# Mutating a nanobody against a PadR-family regulator

An arginine sits on a loop of the target, a PadR-family transcriptional regulator from Pseudomonadota, bringing positive charge to a site it shares with aspartates and a largely hydrophobic patch. The binder designed against this site was a 124-residue nanobody. All structures and binding outcomes here came from computation, and none was measured.

Target sequence: MDYSVDADMSPPLIECLGGVETVGDALSLIAACGEHDTDRVLLQASALPPSFFELSTGFAGEFIQKLVNYRLRVAGVFPPDRAYPERFREYLLEARRGPQFRAFVQRPDALVWLGSV

Starting nanobody: QVQLQESGGGLVQAGGSLRLSCAASGRTFDIRRIGWFRQAPGKEREFVATVNWIFGGTVYADFVKGRFTLSRDNAKNMVYLQMNSLKPEDTAVYYCGAALSLNGPGVEENYDYWGQGTQVTVSS

The predicted pose of the binder on its target:
Amino acid sequence: MDYSVDADMSPPLIECLGGVETVGDALSLIAACGEHDTDRVLLQASALPPSFFELSTGFAGEFIQKLVNYRLRVAGVFPPDRAYPERFREYLLEARRGPQFRAFVQRPDALVWLGSV
Amino acid sequence: QVQLQESGGGLVQAGGSLRLSCAASGRTFDIRRIGWFRQAPGKEREFVATVNWIFGGTVYADFVKGRFTLSRDNAKNMVYLQMNSLKPEDTAVYYCGAALSLNGPGVEENYDYWGQGTQVTVSS
Repeated sequence: MDYSVDADMSPPLIECLGGVETVGDALSLIAACGEHDTDRVLLQASALPPSFFELSTGFAGEFIQKLVNYRLRVAGVFPPDRAYPERFREYLLEARRGPQFRAFVQRPDALVWLGSV
Repeated sequence: QVQLQESGGGLVQAGGSLRLSCAASGRTFDIRRIGWFRQAPGKEREFVATVNWIFGGTVYADFVKGRFTLSRDNAKNMVYLQMNSLKPEDTAVYYCGAALSLNGPGVEENYDYWGQGTQVTVSS
């Protein structure tokens, strides 16, 4: 699991940079939140395995549900310059208004939402 | 929608120990922190210690200096403050507070619900 911590945000930010291979790797991000006294997580699309983007695998649903079960606020950054499966693109449209998991096109917008009260 | 009740206060000699309890009820699923603050006569309410309700991590005020230990029992919706090596300067009303966010763990204004307080008196 590869993540960074931005301790200057309040609460601090955990940014996942890579090393996600299984649904169980969500527990590493949860542990990082506990260690750093935060509930704010950013997921980079580049950090996520191919199975995450194929909704029929169930990976995205299970991975995100584990994070949400620990009451985390989770933003995903999915740039438009990358091809995504059609069903995943449809999922992103619904996720852009999600209360606990929310999809963004650009990192600065995700940071605003993660830093809000 | 969250109710807090402190208990365990009392009179103790300097160097002694007390264990304070904070019982949470109501919409406890929404809690992110439970913390302790204290207020001595003529002084502002000051931060003592707080615990992350989900993960159990603790933050202590500098004056604690390892003398106090905060723990939680989420199954019972309880938080305990074990106070050892008590000094007369620790005399105050101790309040537990519940925060619905993780912002500023020692910032009184980030706590949304408060108990009625329990008196701790440390004699010399």

Residues are numbered sequentially along each chain, not by an antibody scheme.

In the starting model, the binder's Phe29 and Arg32 lay against that arginine, Arg71, and Arg32 also formed a salt bridge with target Asp39. The binder's Arg33 and Asn52 engaged target Asp37, while its Phe55 and Leu102 supplied nonpolar contacts. Each candidate was compared with the reference, the best design up to that point.

## F29D/N52S

Phe29 in the binder's CDR1 rested against target Arg71, and Asn52 in CDR2 hydrogen-bonded to target Asp37. With F29D/N52S, the nanobody was predicted to be a far poorer binder than the reference. No reliable pose emerged. Serine may have been too short to reach Asp37, but the two mutations' effects could not be separated.

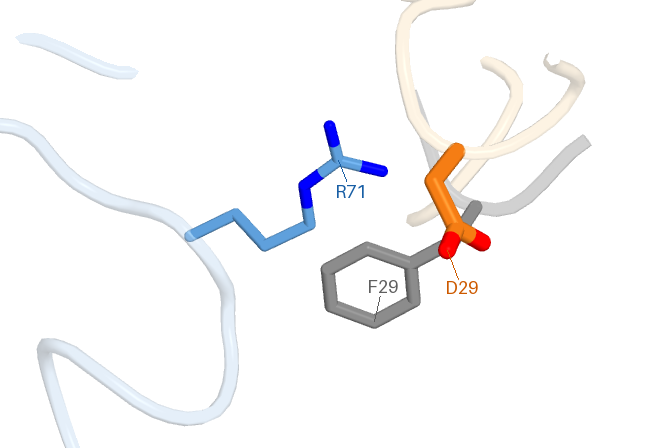
F29D beside target Arg71, with the old side chain in gray, the new one in orange and the target in blue. Each close-up shows one of several predicted models, with close polar atoms joined by dashes; only those that persist from model to model count as bonds in the text.

## P105R

The binder's Pro105, in CDR3, only grazed target Asp37. The P105R variant performed far worse than the reference in the prediction and could not be placed with confidence. Arginine might seem a natural partner for aspartate, but proline's rigidity may have mattered more by shaping the loop.

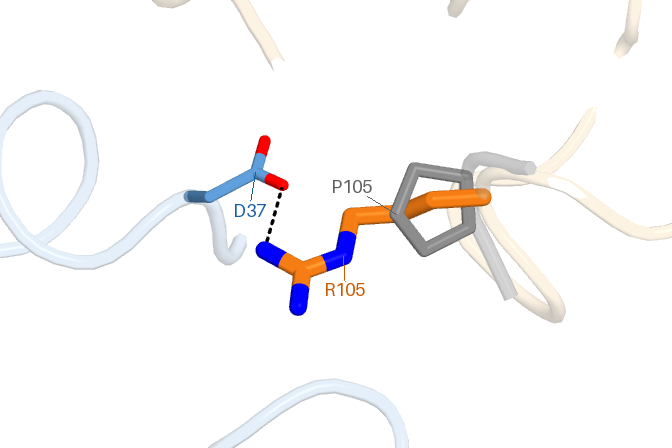
P105R near target Asp37.

## F55S/L102F

Phe55 in CDR2 nestled into the target's hydrophobic patch of Ile30, Cys33, Gly34, Tyr70 and Leu72, while Leu102 in CDR3 lay against target Thr38 and Asp39. When modeled, F55S/L102F appeared to impair binding severely. The complex was left uncertain, perhaps because serine abandoned the patch, phenylalanine crowded the target's loop, or both.

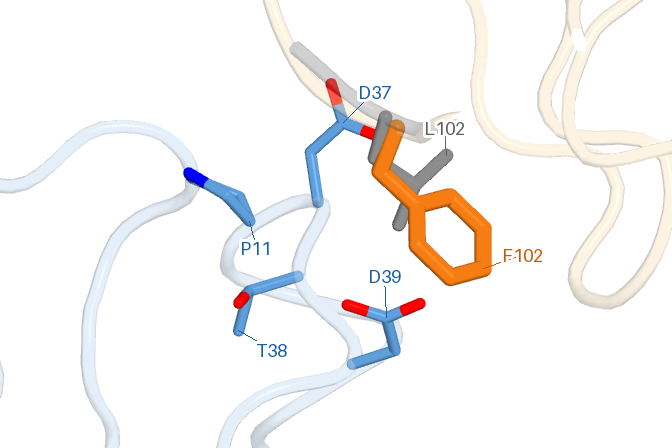
L102F laid onto the earlier pose, with target Pro11, Asp37, Thr38 and Asp39.

## R32H/F55L

The binder's Arg32, in CDR1, paired with target Asp39 while lying against the like-charged Arg71, and its Phe55 covered the hydrophobic patch. According to the structural model, R32H/F55L sharply decreased binding. There was no dependable pose to inspect. Histidine, shorter and mostly neutral, would probably lose the salt bridge, and leucine would cover less of the patch.

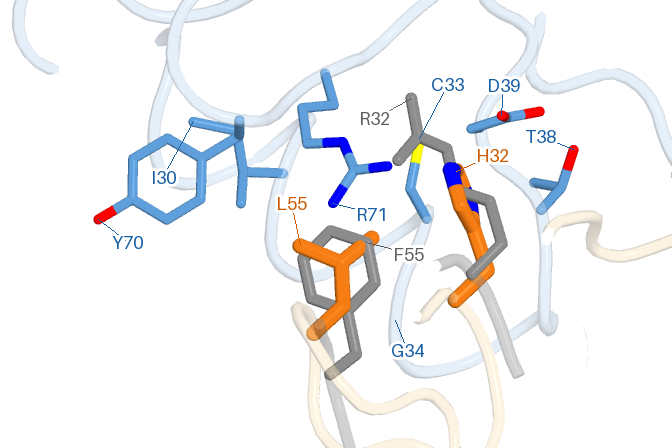
R32H/F55L with target residues including Ile30, Asp39, Tyr70 and Arg71.

## F55L/G104L

This candidate changed the binder's Phe55, on the patch, and Gly104, a CDR3 residue that brushed target Ser10. The predicted outcome was a large loss of affinity. The nanobody found no convincing placement. Either the missing ring or added bulk at a flexible glycine could have been responsible.

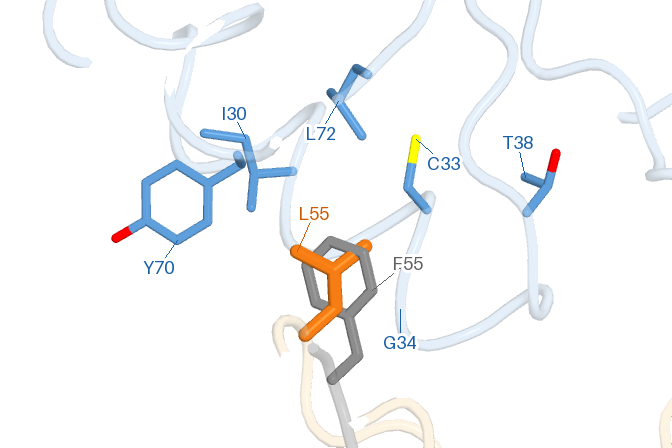
F55L among target Ile30, Cys33, Gly34, Thr38, Tyr70 and Leu72.

## F55Y

F55Y added just a hydroxyl to the binder's ring on the hydrophobic patch. Against the reference, it was expected to lose heavily on binding. No trustworthy pose showed why, but a snug, nonpolar recess might offer a hydroxyl neither room nor a hydrogen-bond partner.

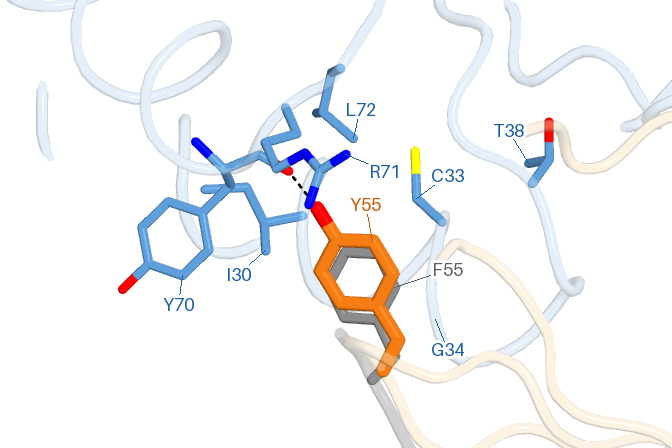
F55Y with target residues including Ile30, Cys33, Tyr70 and Leu72.

## F29L/F55I

Two binder rings became aliphatic side chains: Phe29, against target Arg71, and Phe55, on the patch. The model rated F29L/F55I a much poorer binder than the reference and left its position unresolved. Branched isoleucine may have been a poor substitute for a flat ring, though F29L could also have contributed.

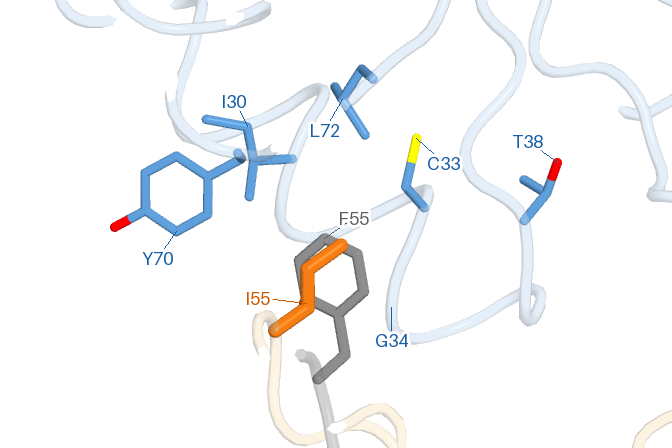
F55I with target residues including Ile30, Gly34, Tyr70 and Leu72.

## F55W

F55W put a larger aromatic group where the binder's Phe55 met the patch. Against the target, this variant was computed to perform far worse than the reference. It yielded no credible pose. Together with F55Y, this suggested that aromatic character alone was insufficient, and that size and shape mattered too.

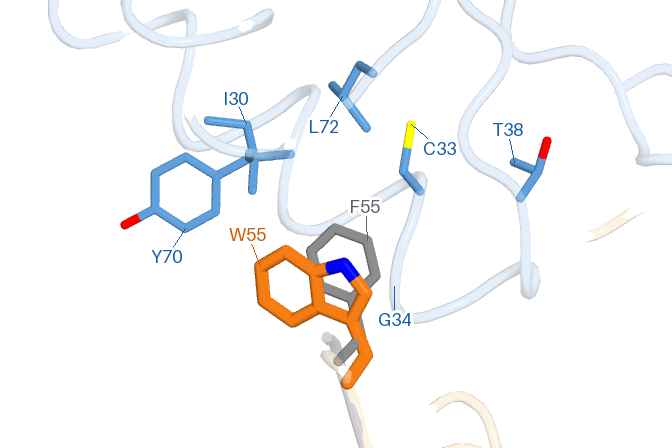
F55W among target Ile30, Cys33, Gly34, Thr38, Tyr70 and Leu72.

## I54L/L102E

Ile54 in CDR2 skimmed target Tyr70, and the binder's Leu102 rested on target Thr38 and Asp39. As modeled, I54L/L102E appeared to weaken binding greatly. No firm pose resulted. A glutamate beside Asp39 would plausibly be repelled, but I54L may have carried its own cost.

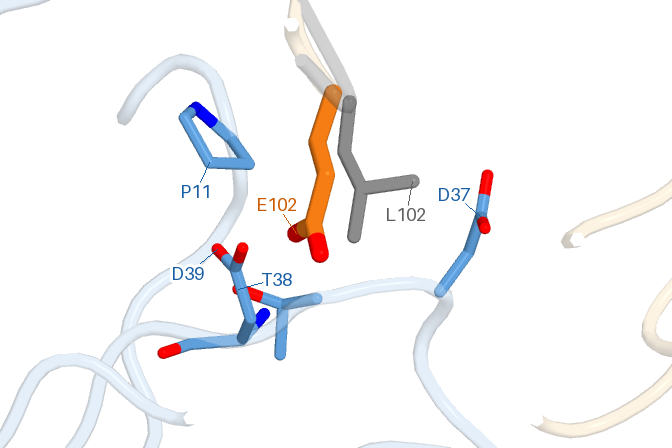
L102E laid onto the earlier pose, near target Pro11, Asp37, Thr38 and Asp39.

## N52K/L102Y

Both binder positions faced the target's acidic loop, with Asn52 hydrogen-bonded to Asp37 and Leu102 against Thr38 and Asp39. The structural model indicated that N52K/L102Y decreased binding steeply. New contacts could not be assigned. Lysine's charge should suit this loop, so the added bulk at either position may have been the problem.

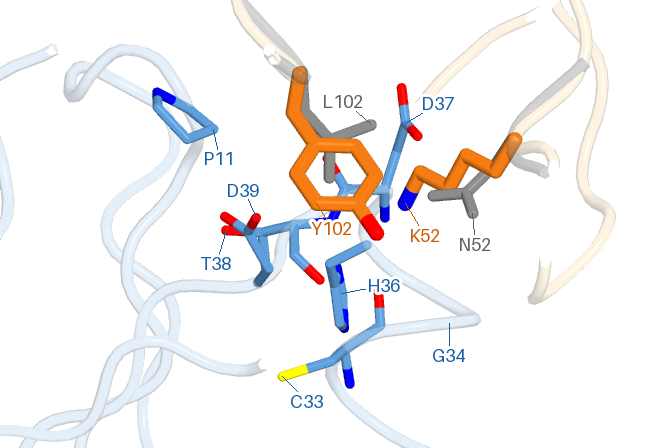
N52K/L102Y laid onto the earlier pose, with target residues including Asp37, Thr38 and Asp39.

## F29D/N103Q

The binder's Phe29 leaned on target Arg71, while Asn103 in CDR3 made glancing contact with target Ser10, Pro11, Arg40 and Val117. The prediction for F29D/N103Q was a gain of affinity, and both mutations entered the reference.

Asp29 only grazed Arg71, while Gln103 settled against Ser10. Charge attraction or glutamine's longer reach could have helped, though neither was tested alone. The result also made N52S the likelier culprit in F29D/N52S.

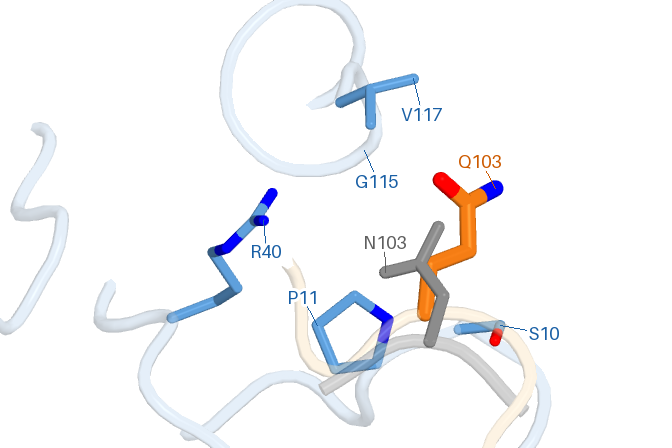
N103Q with target Ser10, Pro11, Arg40, Gly115 and Val117.

## F55R

In the new reference, the binder's Phe55 still occupied the hydrophobic patch. F55R was predicted to lose on binding by a wide margin. The model gave no reliable complex, consistent with the cost of burying a charge among nonpolar groups.

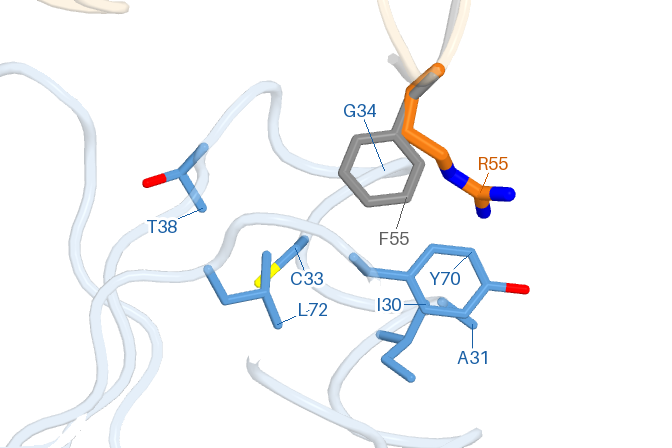
F55R laid onto the earlier pose, with target residues including Ile30, Cys33, Tyr70 and Leu72.

## I54L/S101A

The binder's Ile54 lightly contacted target Tyr70 and Arg71, and Ser101 in CDR3 just reached target Val117. I54L/S101A was expected to make a far poorer binder than the reference. Its pose was uncertain, and such faint original contacts did not explain so large a drop.

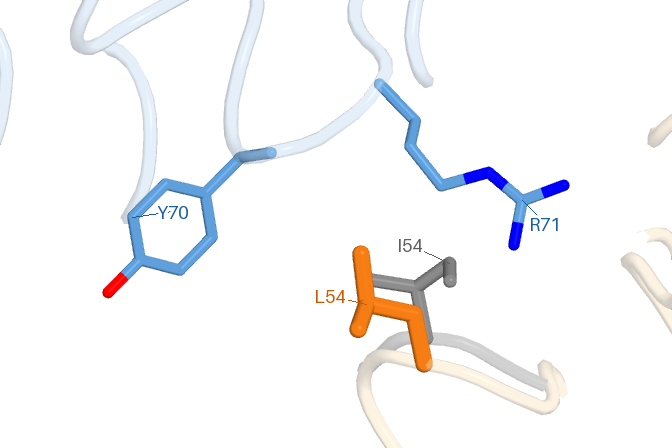
I54L beside target Tyr70 and Arg71.

## S101L

S101L enlarged the binder's small, polar Ser101 at the edge of target Val117. In the prediction, the variant performed worse than the reference. Leu101 did fit against Val117, so the contacts did not explain the loss. Serine may have better suited the conformation of CDR3.

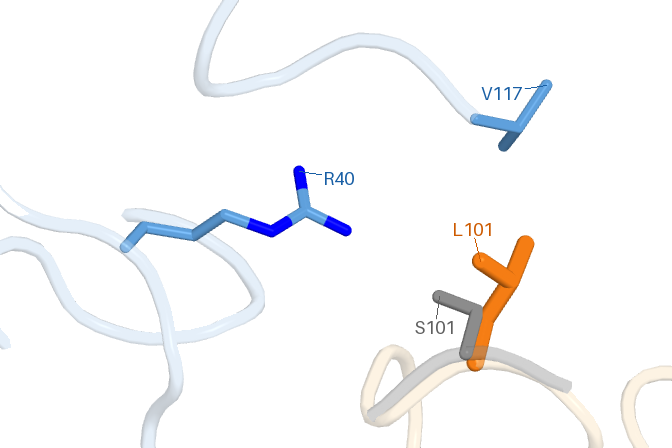
S101L near target Arg40 and Val117.

## I54L

On its own, I54L simply moved a branch in the binder side chain that skimmed target Tyr70 and Arg71. The modeled change appeared to impair binding severely.

Yet Leu54 rested against Tyr70, and the binder's Gln103 gained a hydrogen bond to the backbone of target Gly115. These contacts did not account for the outcome. Isoleucine's branching near the backbone may have helped position the neighboring Phe55, and I54L could have contributed to both earlier losses that included it.

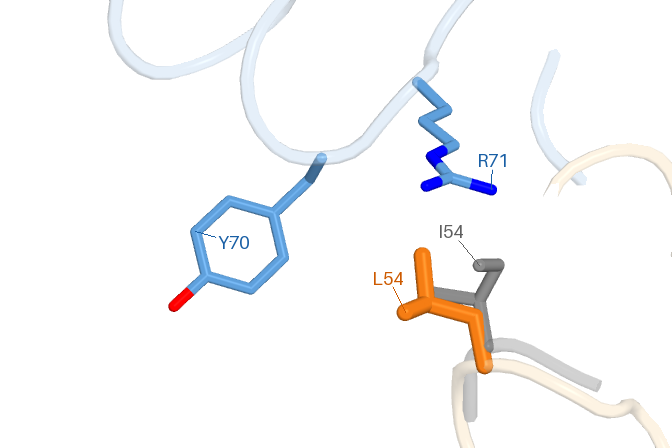
I54L with target Tyr70 and Arg71.

## G104T

The binder's Gly104 made only slight contact with target Ser10. According to the structural model, G104T increased binding, and it joined F29D/N103Q in the reference.

Thr104 still only brushed Ser10, and the binder's Gln103 lost its close contact there, so the interface offered no clear explanation. Threonine may have steadied the loop. Leucine had been tried here only alongside F55L, which prevented a fair comparison.

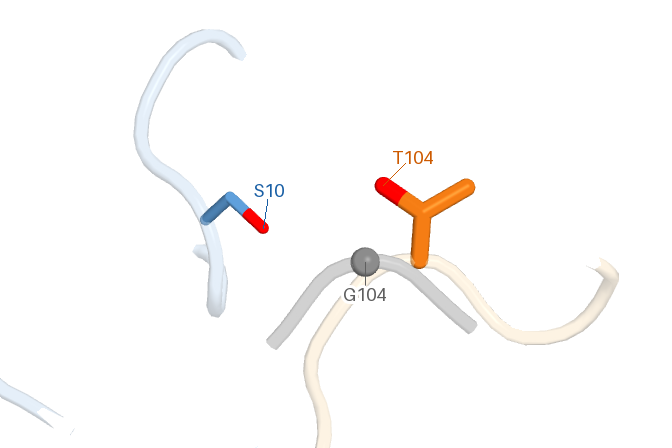
G104T beside target Ser10.

## I54F

In the updated reference, the binder's Ile54 lay against target Arg71. The predicted outcome of I54F was a loss of affinity. Phe54 made no consistent contact with the target, and its neighbor Phe55 lost its packing against target Tyr70. This supported the idea that isoleucine helped seat the adjacent ring.

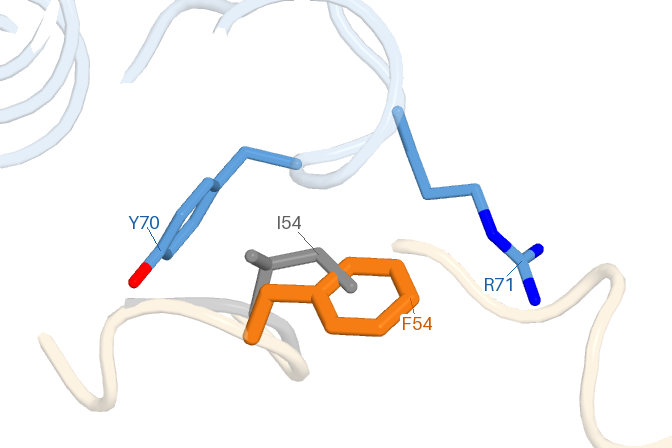
I54F near target Tyr70 and Arg71.

## G57K/D112N

Neither Gly57 in CDR2 nor Asp112 in CDR3 had a persistent contact with the target. Against the reference, G57K/D112N was predicted to win on binding, and both mutations were kept.

Lys57 hydrogen-bonded to the backbone of target Glu35 and lay against Asp37, while the binder's Asn112 had no stable target partner. Lysine's contacts offered a plausible reason, but both mutations made the binder more positive toward an acidic site, and neither was tested separately.

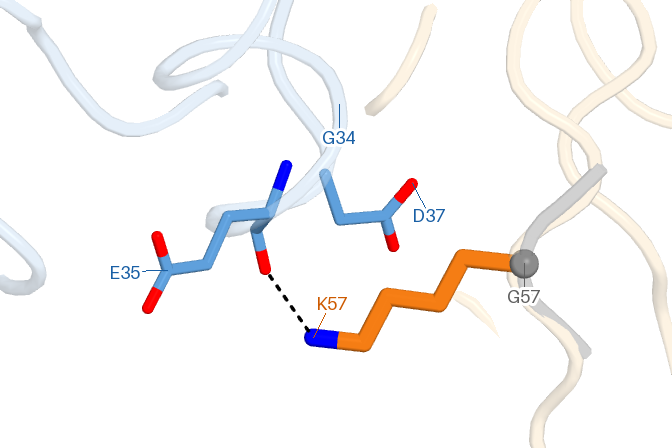
G57K with target Gly34, Glu35 and Asp37.

## The design with F29D/G57K/N103Q/G104T/D112N

That candidate was the best overall, predicted to bind far better than the start and with a confidently modeled interface.

Final sequence: QVQLQESGGGLVQAGGSLRLSCAASGRTDDIRRIGWFRQAPGKEREFVATVNWIFGKTVYADFVKGRFTLSRDNAKNMVYLQMNSLKPEDTAVYYCGAALSLQTPGVEENYNYWGQGTQVTVSS

In this model, the binder's Asp29 formed a salt bridge and a backbone hydrogen bond with target Arg71. In CDR3, Leu102 also reached target Pro11, Gln103 rested on target Val117, and Thr104 made a backbone hydrogen bond to target Ser10.

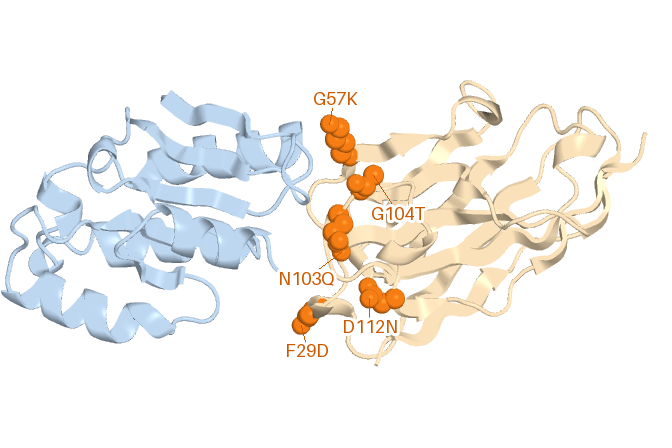
The final complex, with the target in pale blue, the binder in pale orange and the mutated side chains as orange spheres.

## What this target wants from a binder

The predictions favored phenylalanine at binder position 55 for the hydrophobic patch, with isoleucine beside it at 54. Along the target's acidic loop, the favored design retained the binder's Arg32 and Arg33 for salt bridges, Asn52 for a hydrogen bond and Leu102 for nonpolar packing.

Improved candidates added complementary charges, with Asp29 facing target Arg71 and Lys57 near target Glu35 and Asp37, though each arrived with a partner mutation. Threonine at binder position 104 was the only gain shown in isolation.

The predictions argued against polar, charged or larger replacements for the binder's Phe55, leucine or phenylalanine at 54, leucine at 101 and arginine at 105. Smaller residues at 55 and aromatic or acidic ones at 102 also fared badly, but only in paired mutations. Extra contacts alone did not ensure better predicted binding.